# Refining a minibinder against a bacterial SRPBCC family protein

The surface our binder covers has two main parts: a strand at the target's N-terminus, and a largely hydrophobic helical stretch near its C-terminus. The target is a bacterial SRPBCC family protein, and the binder is a 77-residue minibinder.

Target sequence: MLLKLTIEIAAPLDAVWNKMVDWESQGSWMLATDVVVERKTEGLGTKIAAFTGLFPKRKLFGILDTMEVNLWQPPTRCDVIHTGRWLRGSGTFELHQISPTLTRFNWSEDLAGWYLPFIAPSLLFGVKLSLSRFAASF

Starting binder: LGFYDSLSPEARREFLRSPAGVAAAFAAILFGDDEALDRFLNDDDFAPGYPGIRVRVDLDEETRREMREAMRAIRRQ

A model of the two together, with the target as the first chain:
């Protein structure tokens, strides 16, 4: 199942990149989500755990999304693989400079699982809202 | 959505930023009809309160159909 989202953010490319890859700060703009970096590297091979649920910091009543960075091309592209029990596949985050003050953020996910049509509306709702909050944070 | 439609634009923004507003919007998608799902997928402004911020979702028709069928199955349960 391929999910693609696009948003234009009124901010310089490097500013968007730096906030996006500040993985642990993502909890400040993601809905009901706590993000922990389980293995910190310069970029490639970074392991990230994001928990979305009622008690995110306690990892209760929710879904755990674990990821590993398998492509690192700052400041424009980062690919991850989803290694979790429920979310498996690949993801790509791409940034494109439209102007010195406008950046396009392309997010794509290629996920596998028979259950995905049942959770995809929830996932897209969460992502649309979270990306809107991210863009508004500049 | 009748309650939501009665709100002013500013009240709608504050409602959707609240946990209750988020839960209500999410429930409308899960327990709504196929039109509610399609409106959500096609409406760049579905997460209002962020003027000038638009999130476009690009899904092929097969994926959209699979989501509609899954939501229908949930509603029949």
């Amino acid at each position: 199942m391929l999910l693609k989202l696009t948003i234009e953010i009124a901010a310089p490319l490097d500013a968007v990149w730096n906030k996006m890859v500040d993985w642990e700060s993502q909890g400040s703009w993601m809905l009901a989500t706590d993000v922990v970096v389980e293995r910190k590297t310069e970029g490639l091979g970074t392991k990230i755990a994001a928990f979305t649920g009622l008690f995110p910091k306690r990892k209760l009543f929710g879904i755990l999304d674990t990821m590993e960075v398998n492509l690192w091309q700052p400041p424009t592209r980062c690919d991850v693989i989803h290694t979790g029990r429920w979310l498996r596949g690949s993801g790509t985050f791409e940034l494109h400079q439209i102007s010195p003050t406008l950046t396009r953020f392309n997010w794509s996910e290629d996920l596998a699982g028979w259950y995905l049509p049942f959770i995809a509306p929830s996932l897209l709702f969460g992502v649309k809202l979270s990306l809107s909050r991210f863009a508004a944070s500049f | 959505l009748g309650f939501y439609d009665s709100l002013s634009p500013e009240a709608r923004r504050e409602f959707l930023r609240s946990p209750a507003g988020v839960a209500a919007a999410f429930a409308a998608i899960l327990f709504g009809d196929d039109e509610a799902l399609d409106r959500f997928l096609n409406d760049d402004d579905f997460a209002p309160g962020y003027p000038g911020i638009r999130v476009r979702v690009d899904l092929d028709e097969e994926t959209r159909r699979e989501m509609r069928e899954a939501m229908r199955a949930i509603r029949r349960q």

All the structures and binding effects we discuss are computed, and none is measured.

At the outset, the binder's Arg56 and Asp58 make backbone hydrogen bonds with the target's Thr6 and Lys4, while binder helices 3, 4 and 5 lie against the helical stretch. Each candidate carries mutations in the binder and is compared with the parent sequence, the best design so far.

## 1. Leu37→Phe + Phe40→Leu + Leu59→Val

In helix 4, Leu37 touches the target's Pro121, and Phe40 its Leu124, Phe125 and Lys128. Leu59, in a loop, meets target Leu3.

The prediction is essentially unchanged, so the parent stays. Phe37 and Val59 keep the same partners, while Leu40 trades packing against Lys128 for Pro121. These hydrophobic swaps seem to preserve the fit without improving it.

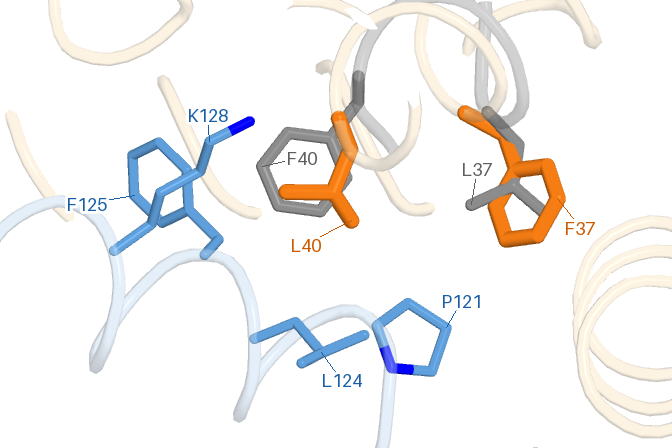
Phe40→Leu and Leu37→Phe beside target Pro121, Leu124, Phe125 and Lys128, with old side chains gray, new ones orange and target residues blue. Only one of the repeated predictions is pictured each time, with dashes for its possible hydrogen bonds; a bond that most other predictions lack is treated as absent in the text.

## 2. Ala47→Pro

Ala47 sits in a loop and only grazes the target's Lys128.

This candidate ties in silico and is set aside. Pro47 now rests on Lys128, and the binder's Phe46 gains a backbone hydrogen bond to it, yet the extra contacts bring no evident benefit.

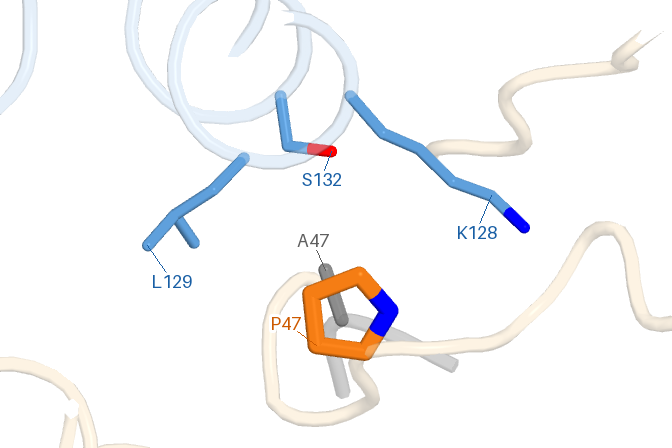
Ala47→Pro with target Lys128, Leu129 and Ser132.

## 3. Ile29→Leu + Leu37→Arg + Val55→Ser

Ile29, in helix 3, contacts target Phe125, and Leu37 contacts Pro121. The loop residue Val55 nestles among target Leu5, Ile7, Lys128 and Leu131.

Together they give a predicted loss, with no reliable bound structure. Putting polar groups at two hydrophobic contacts is a plausible cause, but we cannot single out one mutation.

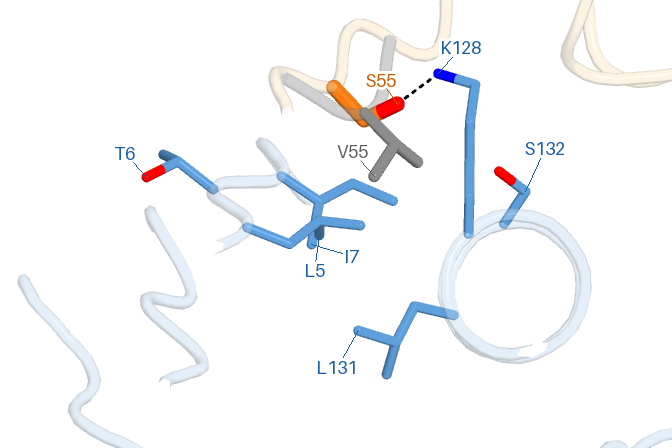
Val55→Ser with target Leu5, Ile7, Lys128 and Leu131.

## 4. Met67→His

From helix 5, Met67 lies against the target's Ala120, Pro121 and Leu124.

Histidine is expected to reduce affinity, and the binder's placement becomes uncertain. A rigid, polar ring probably suits this nonpolar patch less well than a flexible, greasy chain.

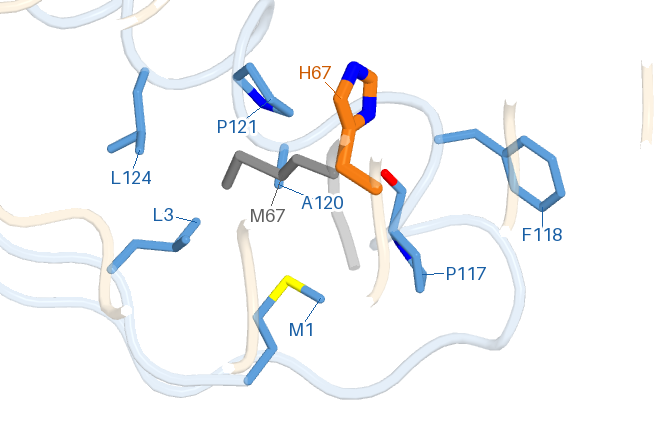
Met67→His with target Ala120, Pro121 and Leu124.

## 5. Val55→Glu

We return to Val55, which bridges the target's strand, at Leu5 and Ile7, and its helix, at Lys128 and Leu131.

The candidate underperforms in silico and yields no trustworthy complex. Although the target's lysine is close, the cost of burying a carboxylate among hydrophobic side chains likely outweighs any attraction.

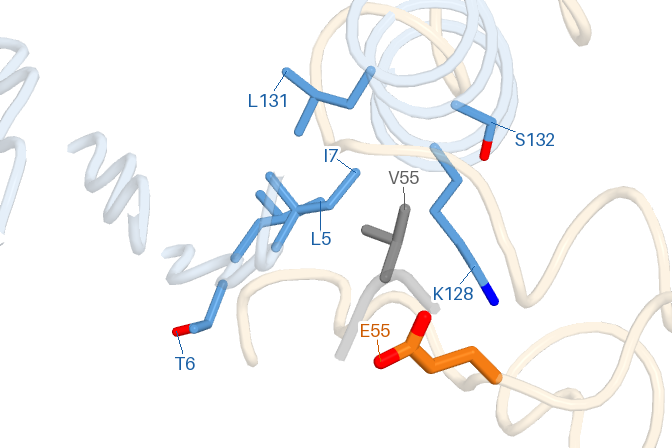
Val55→Glu, laid onto the parent's pose, with target Leu5, Ile7, Lys128 and Leu131.

## 6. Leu37→Phe + Gly49→Leu + Met67→Leu

Leu37 and Met67 both touch target Pro121, with Met67 also reaching Ala120 and Leu124. Gly49, in a loop, has no lasting partner.

We see no clear predicted change, and keep the parent. Phe37 stays on Pro121, Leu49 finds no partner either, and Leu67 meets target Met1, Pro117 and Ala120. Gains and losses elsewhere may cancel. In this combination at least, position 67 accepts another aliphatic side chain.

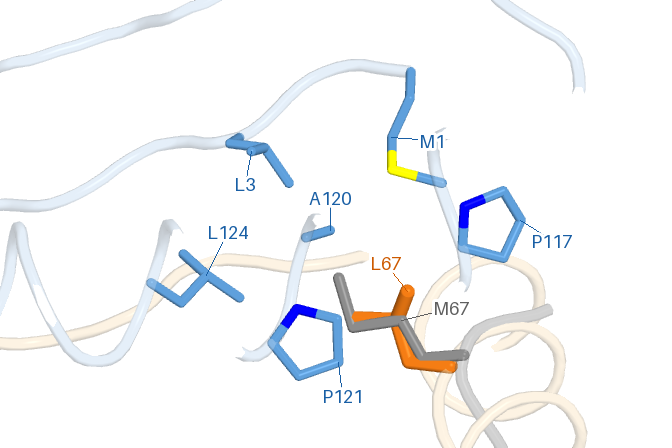
Met67→Leu with target Met1, Pro117, Ala120, Pro121 and Leu124.

## 7. Leu37→Gly + Phe46→Ile + Leu59→Tyr

Leu37 covers target Pro121 and Leu59 covers target Leu3, while the loop residue Phe46 makes no consistent contact.

This trio is expected to hurt, and no dependable binding mode emerges. Glycine removes a side chain and can weaken a helix, and tyrosine may crowd the strand, but their effects cannot be separated here.

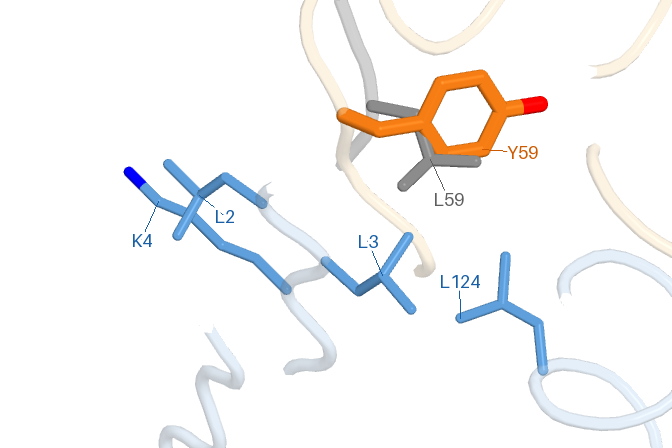
Leu59→Tyr with target Leu2, Leu3, Lys4 and Leu124.

## 8. Ala70→Lys

Ala70, in helix 5, sits against the target's Pro117 and Phe118.

The result is a predicted loss, and the model cannot place the binder with confidence. A long, charged side chain is probably a poor match for these two nonpolar rings.

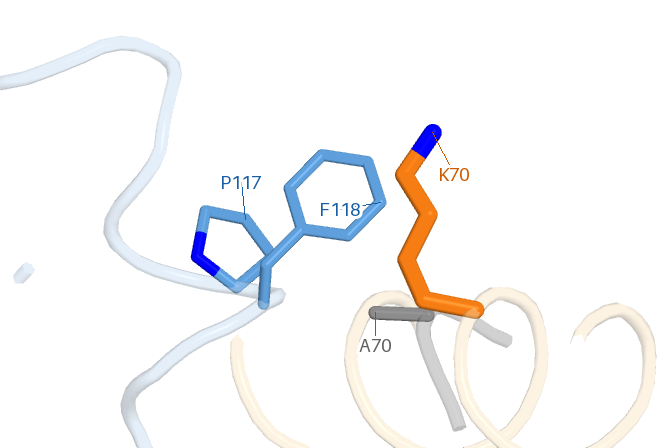
Ala70→Lys with target Pro117 and Phe118.

## 9. Phe26→Gln

Phe26, in helix 3, touches target Ser122 and Phe125.

Predicted affinity holds about level, and the parent remains. Gln26 still leans on Phe125 and forms a hydrogen bond with the backbone of Ser122, which may compensate for the missing ring.

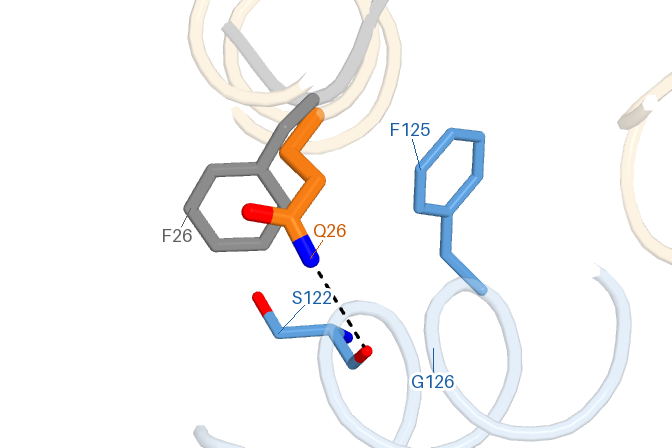
Phe26→Gln with target Ser122, Phe125 and Gly126.

## 10. Phe40→Leu

Phe40 lies against target Leu124, Phe125 and Lys128, and its backbone forms a hydrogen bond with that lysine.

On its own, this mutation is neutral in silico and is not kept. Leu40 retains the hydrogen bond and contacts Pro121, Leu124 and Phe125, so an aromatic ring appears dispensable for matching the parent.

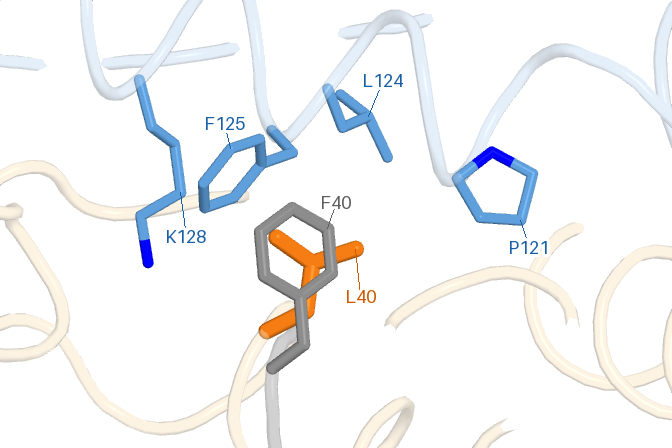
Phe40→Leu with target Pro121, Leu124, Phe125 and Lys128.

## 11. Ile74→Met

Near the end of helix 5, Ile74 touches target Phe118.

Methionine is expected to make little difference, so we leave it behind. It reaches the same ring, suggesting that either hydrophobic shape serves.

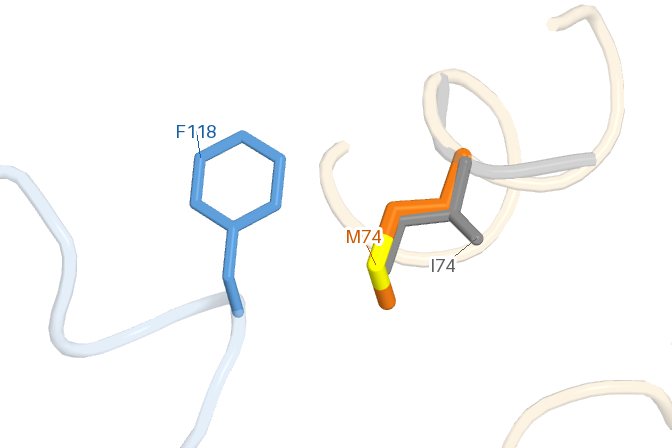
Ile74→Met with target Phe118.

## 12. Leu37→Phe

Now we isolate the mutation at Leu37, whose only partner is target Pro121.

The candidate performs much like the parent in silico, and does not replace it. Phe37 keeps Pro121, while the binder's Met71 loses target Phe118. The larger ring apparently finds nothing more to cover.

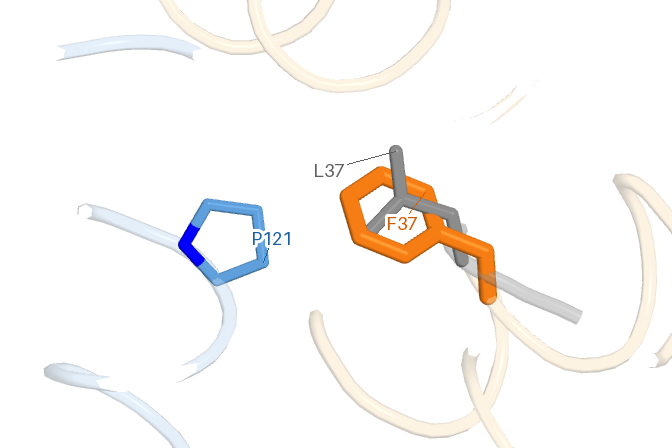
Leu37→Phe with target Pro121.

## 13. Val22→Ala + Phe40→Tyr + Ala70→Trp

Val22, in helix 3, contacts target Leu31 and Phe125. Phe40 meets Leu124, Phe125 and Lys128, and Ala70 meets Pro117 and Phe118.

There is no net predicted change, and the parent stands. The binder does shift, however. Ala22 loses its partners, Tyr40 adds hydrogen bonds to the backbone of target Leu124 and Phe125, and Trp70 touches only Phe118. Opposing effects could be hidden in this tie.

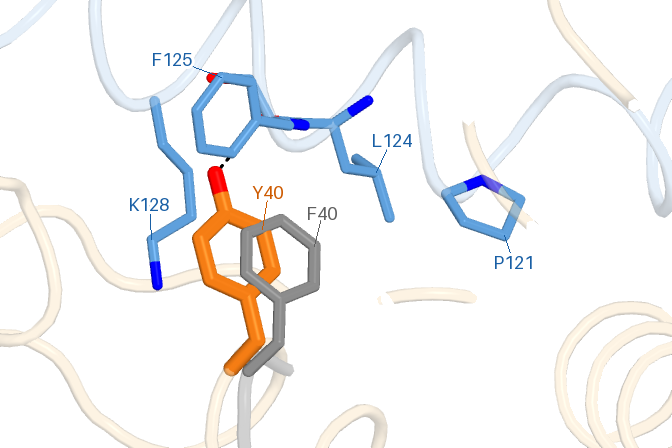
Phe40→Tyr with target Pro121, Leu124, Phe125 and Lys128.

## 14. Val57→Ile

Val57, in the binder's strand, touches target Leu5, Leu124 and Lys128.

Affinity is expected to stay about the same, and we retain valine. Ile57 keeps both leucines but loses Lys128. Both side chains are β-branched and suit a strand, which may explain the tolerance.

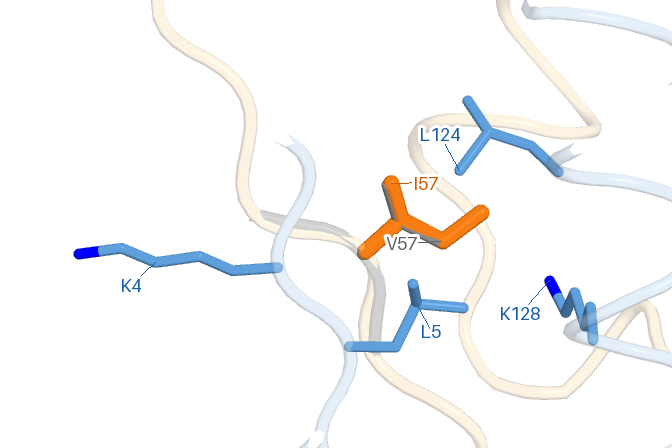
Val57→Ile with target Leu5, Leu124 and Lys128.

## 15. Phe40→Leu + Phe46→Leu + Asp58→Glu

Phe40 rests on target Leu124, Phe125 and Lys128, Phe46 has no regular partner, and Asp58 pairs its backbone with target Lys4.

The combination underperforms in silico, leaving no convincing bound arrangement. Since Leu40 alone is neutral, suspicion falls on the other mutations or on their interplay. The contacts do not tell us which.

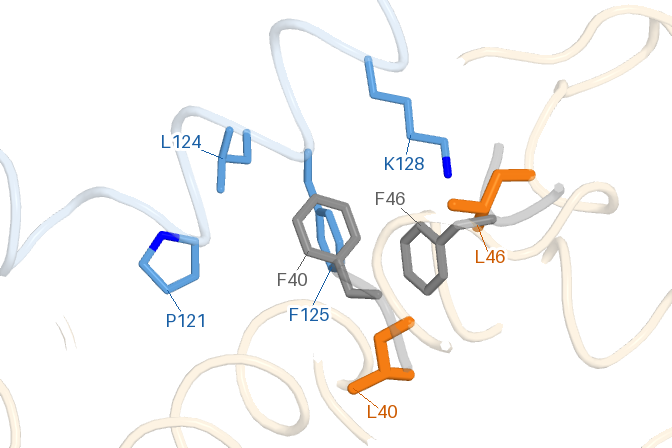
Phe40→Leu and Phe46→Leu with target Pro121, Leu124, Phe125 and Lys128.

## 16. Phe40→Tyr

This mutation adds just a hydroxyl to the ring that contacts target Leu124, Phe125 and Lys128.

It brings a large predicted gain, and the candidate becomes the parent sequence. Tyr40 forms a hydrogen bond with the backbone of Phe125 and keeps its contacts with Phe125 and Lys128, though not Leu124. Farther away, the binder's Leu1 reaches target Phe118, and its Phe3 and Tyr4 reach target Trp114, as helix 3 gives up some contacts.

The benefit may come from both the hydrogen bond and this newly engaged N-terminus. In candidate 13, the accompanying mutations presumably masked it.

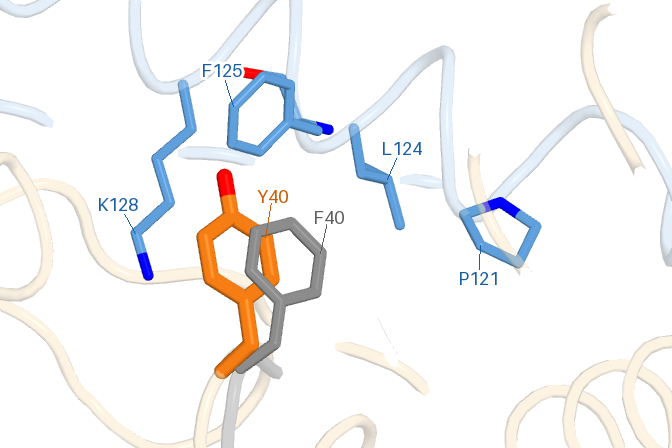
Phe40→Tyr with target Pro121, Leu124, Phe125 and Lys128.

## 17. Ala25→Arg + Tyr40→Phe + Ala47→Pro

In the new parent, Ala25 of helix 3 has no steady partner, Tyr40 engages target Phe125 and Lys128, and Ala47 just brushes target Ser132.

These mutations are expected to enhance affinity, and all three carry forward. Arg25 makes no stable contact, Phe40 regains Leu124 but gives up the hydroxyl's hydrogen bond, and Pro47 settles against target Leu129 and Ser132.

The binder's N-terminal contacts survive, so they do not require tyrosine at position 40. Proline may steady its loop, but it is neutral alone in candidate 2, and the credit belongs to the combination.

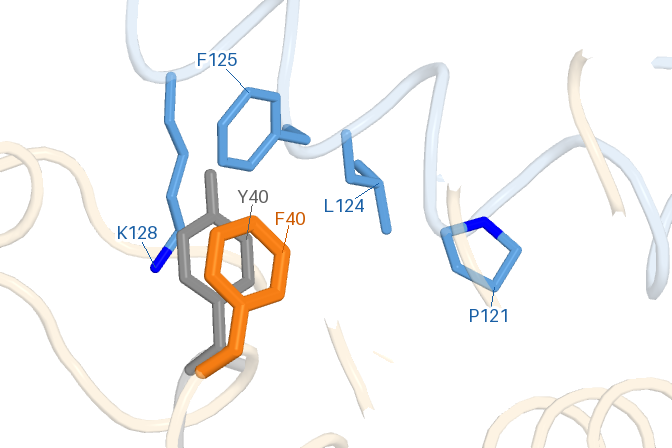
Tyr40→Phe with target Pro121, Leu124, Phe125 and Lys128.

## 18. Ala70→Leu

In this parent, Ala70 still lies against target Pro117 and Phe118.

Leucine causes a large predicted loss and is dropped. It touches only Phe118, and although helix 3 picks up contacts, the binder's Leu1, Phe3 and Tyr4 lose theirs with target Phe118 and Trp114. Extra bulk may disturb this arrangement. Size alone is not the whole explanation, since tryptophan is tolerated in the differently mutated, shifted candidate 13.

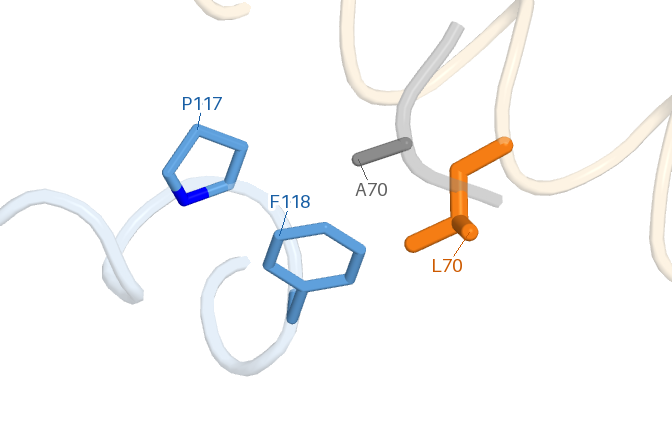
Ala70→Leu with target Pro117 and Phe118.

## What this target wants

The best design is candidate 17, which far outperforms the starting binder in silico and has a confidently modelled interface. With phenylalanine restored at position 40, its net mutations are Ala25→Arg + Ala47→Pro.

Final binder: LGFYDSLSPEARREFLRSPAGVAARFAAILFGDDEALDRFLNDDDFPPGYPGIRVRVDLDEETRREMREAMRAIRRQ

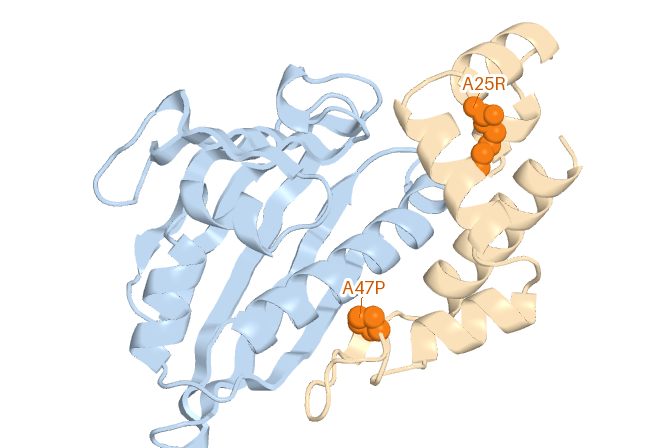
The whole final complex, with the target pale blue, the binder pale orange and side chains that differ from the start as orange spheres.

The predictions favor a broad hydrophobic interface anchored by backbone pairing between binder positions 56 and 58 and the target's strand. Alongside it, they favor nonpolar side chains at binder positions 55, 57 and 67, with isoleucine also accepted at 57. Leucine or phenylalanine serves at 37, and isoleucine or methionine at 74.

Position 40 suits a large side chain against target Phe125: tyrosine gives the strongest single-mutation predicted gain, while phenylalanine works alongside Arg25 and Pro47. In the best model, the binder's Phe3, Tyr4 and Phe15 also cover target Trp114, with Phe15 reaching Trp86, Tyr115 and Phe118, although these binder positions remain untested by mutation.

The predictions argue against glutamate at 55, histidine at 67, and lysine or leucine at 70, where alanine is the safest choice. A polar side chain appears most acceptable where it finds a hydrogen-bond partner, as glutamine does at 26.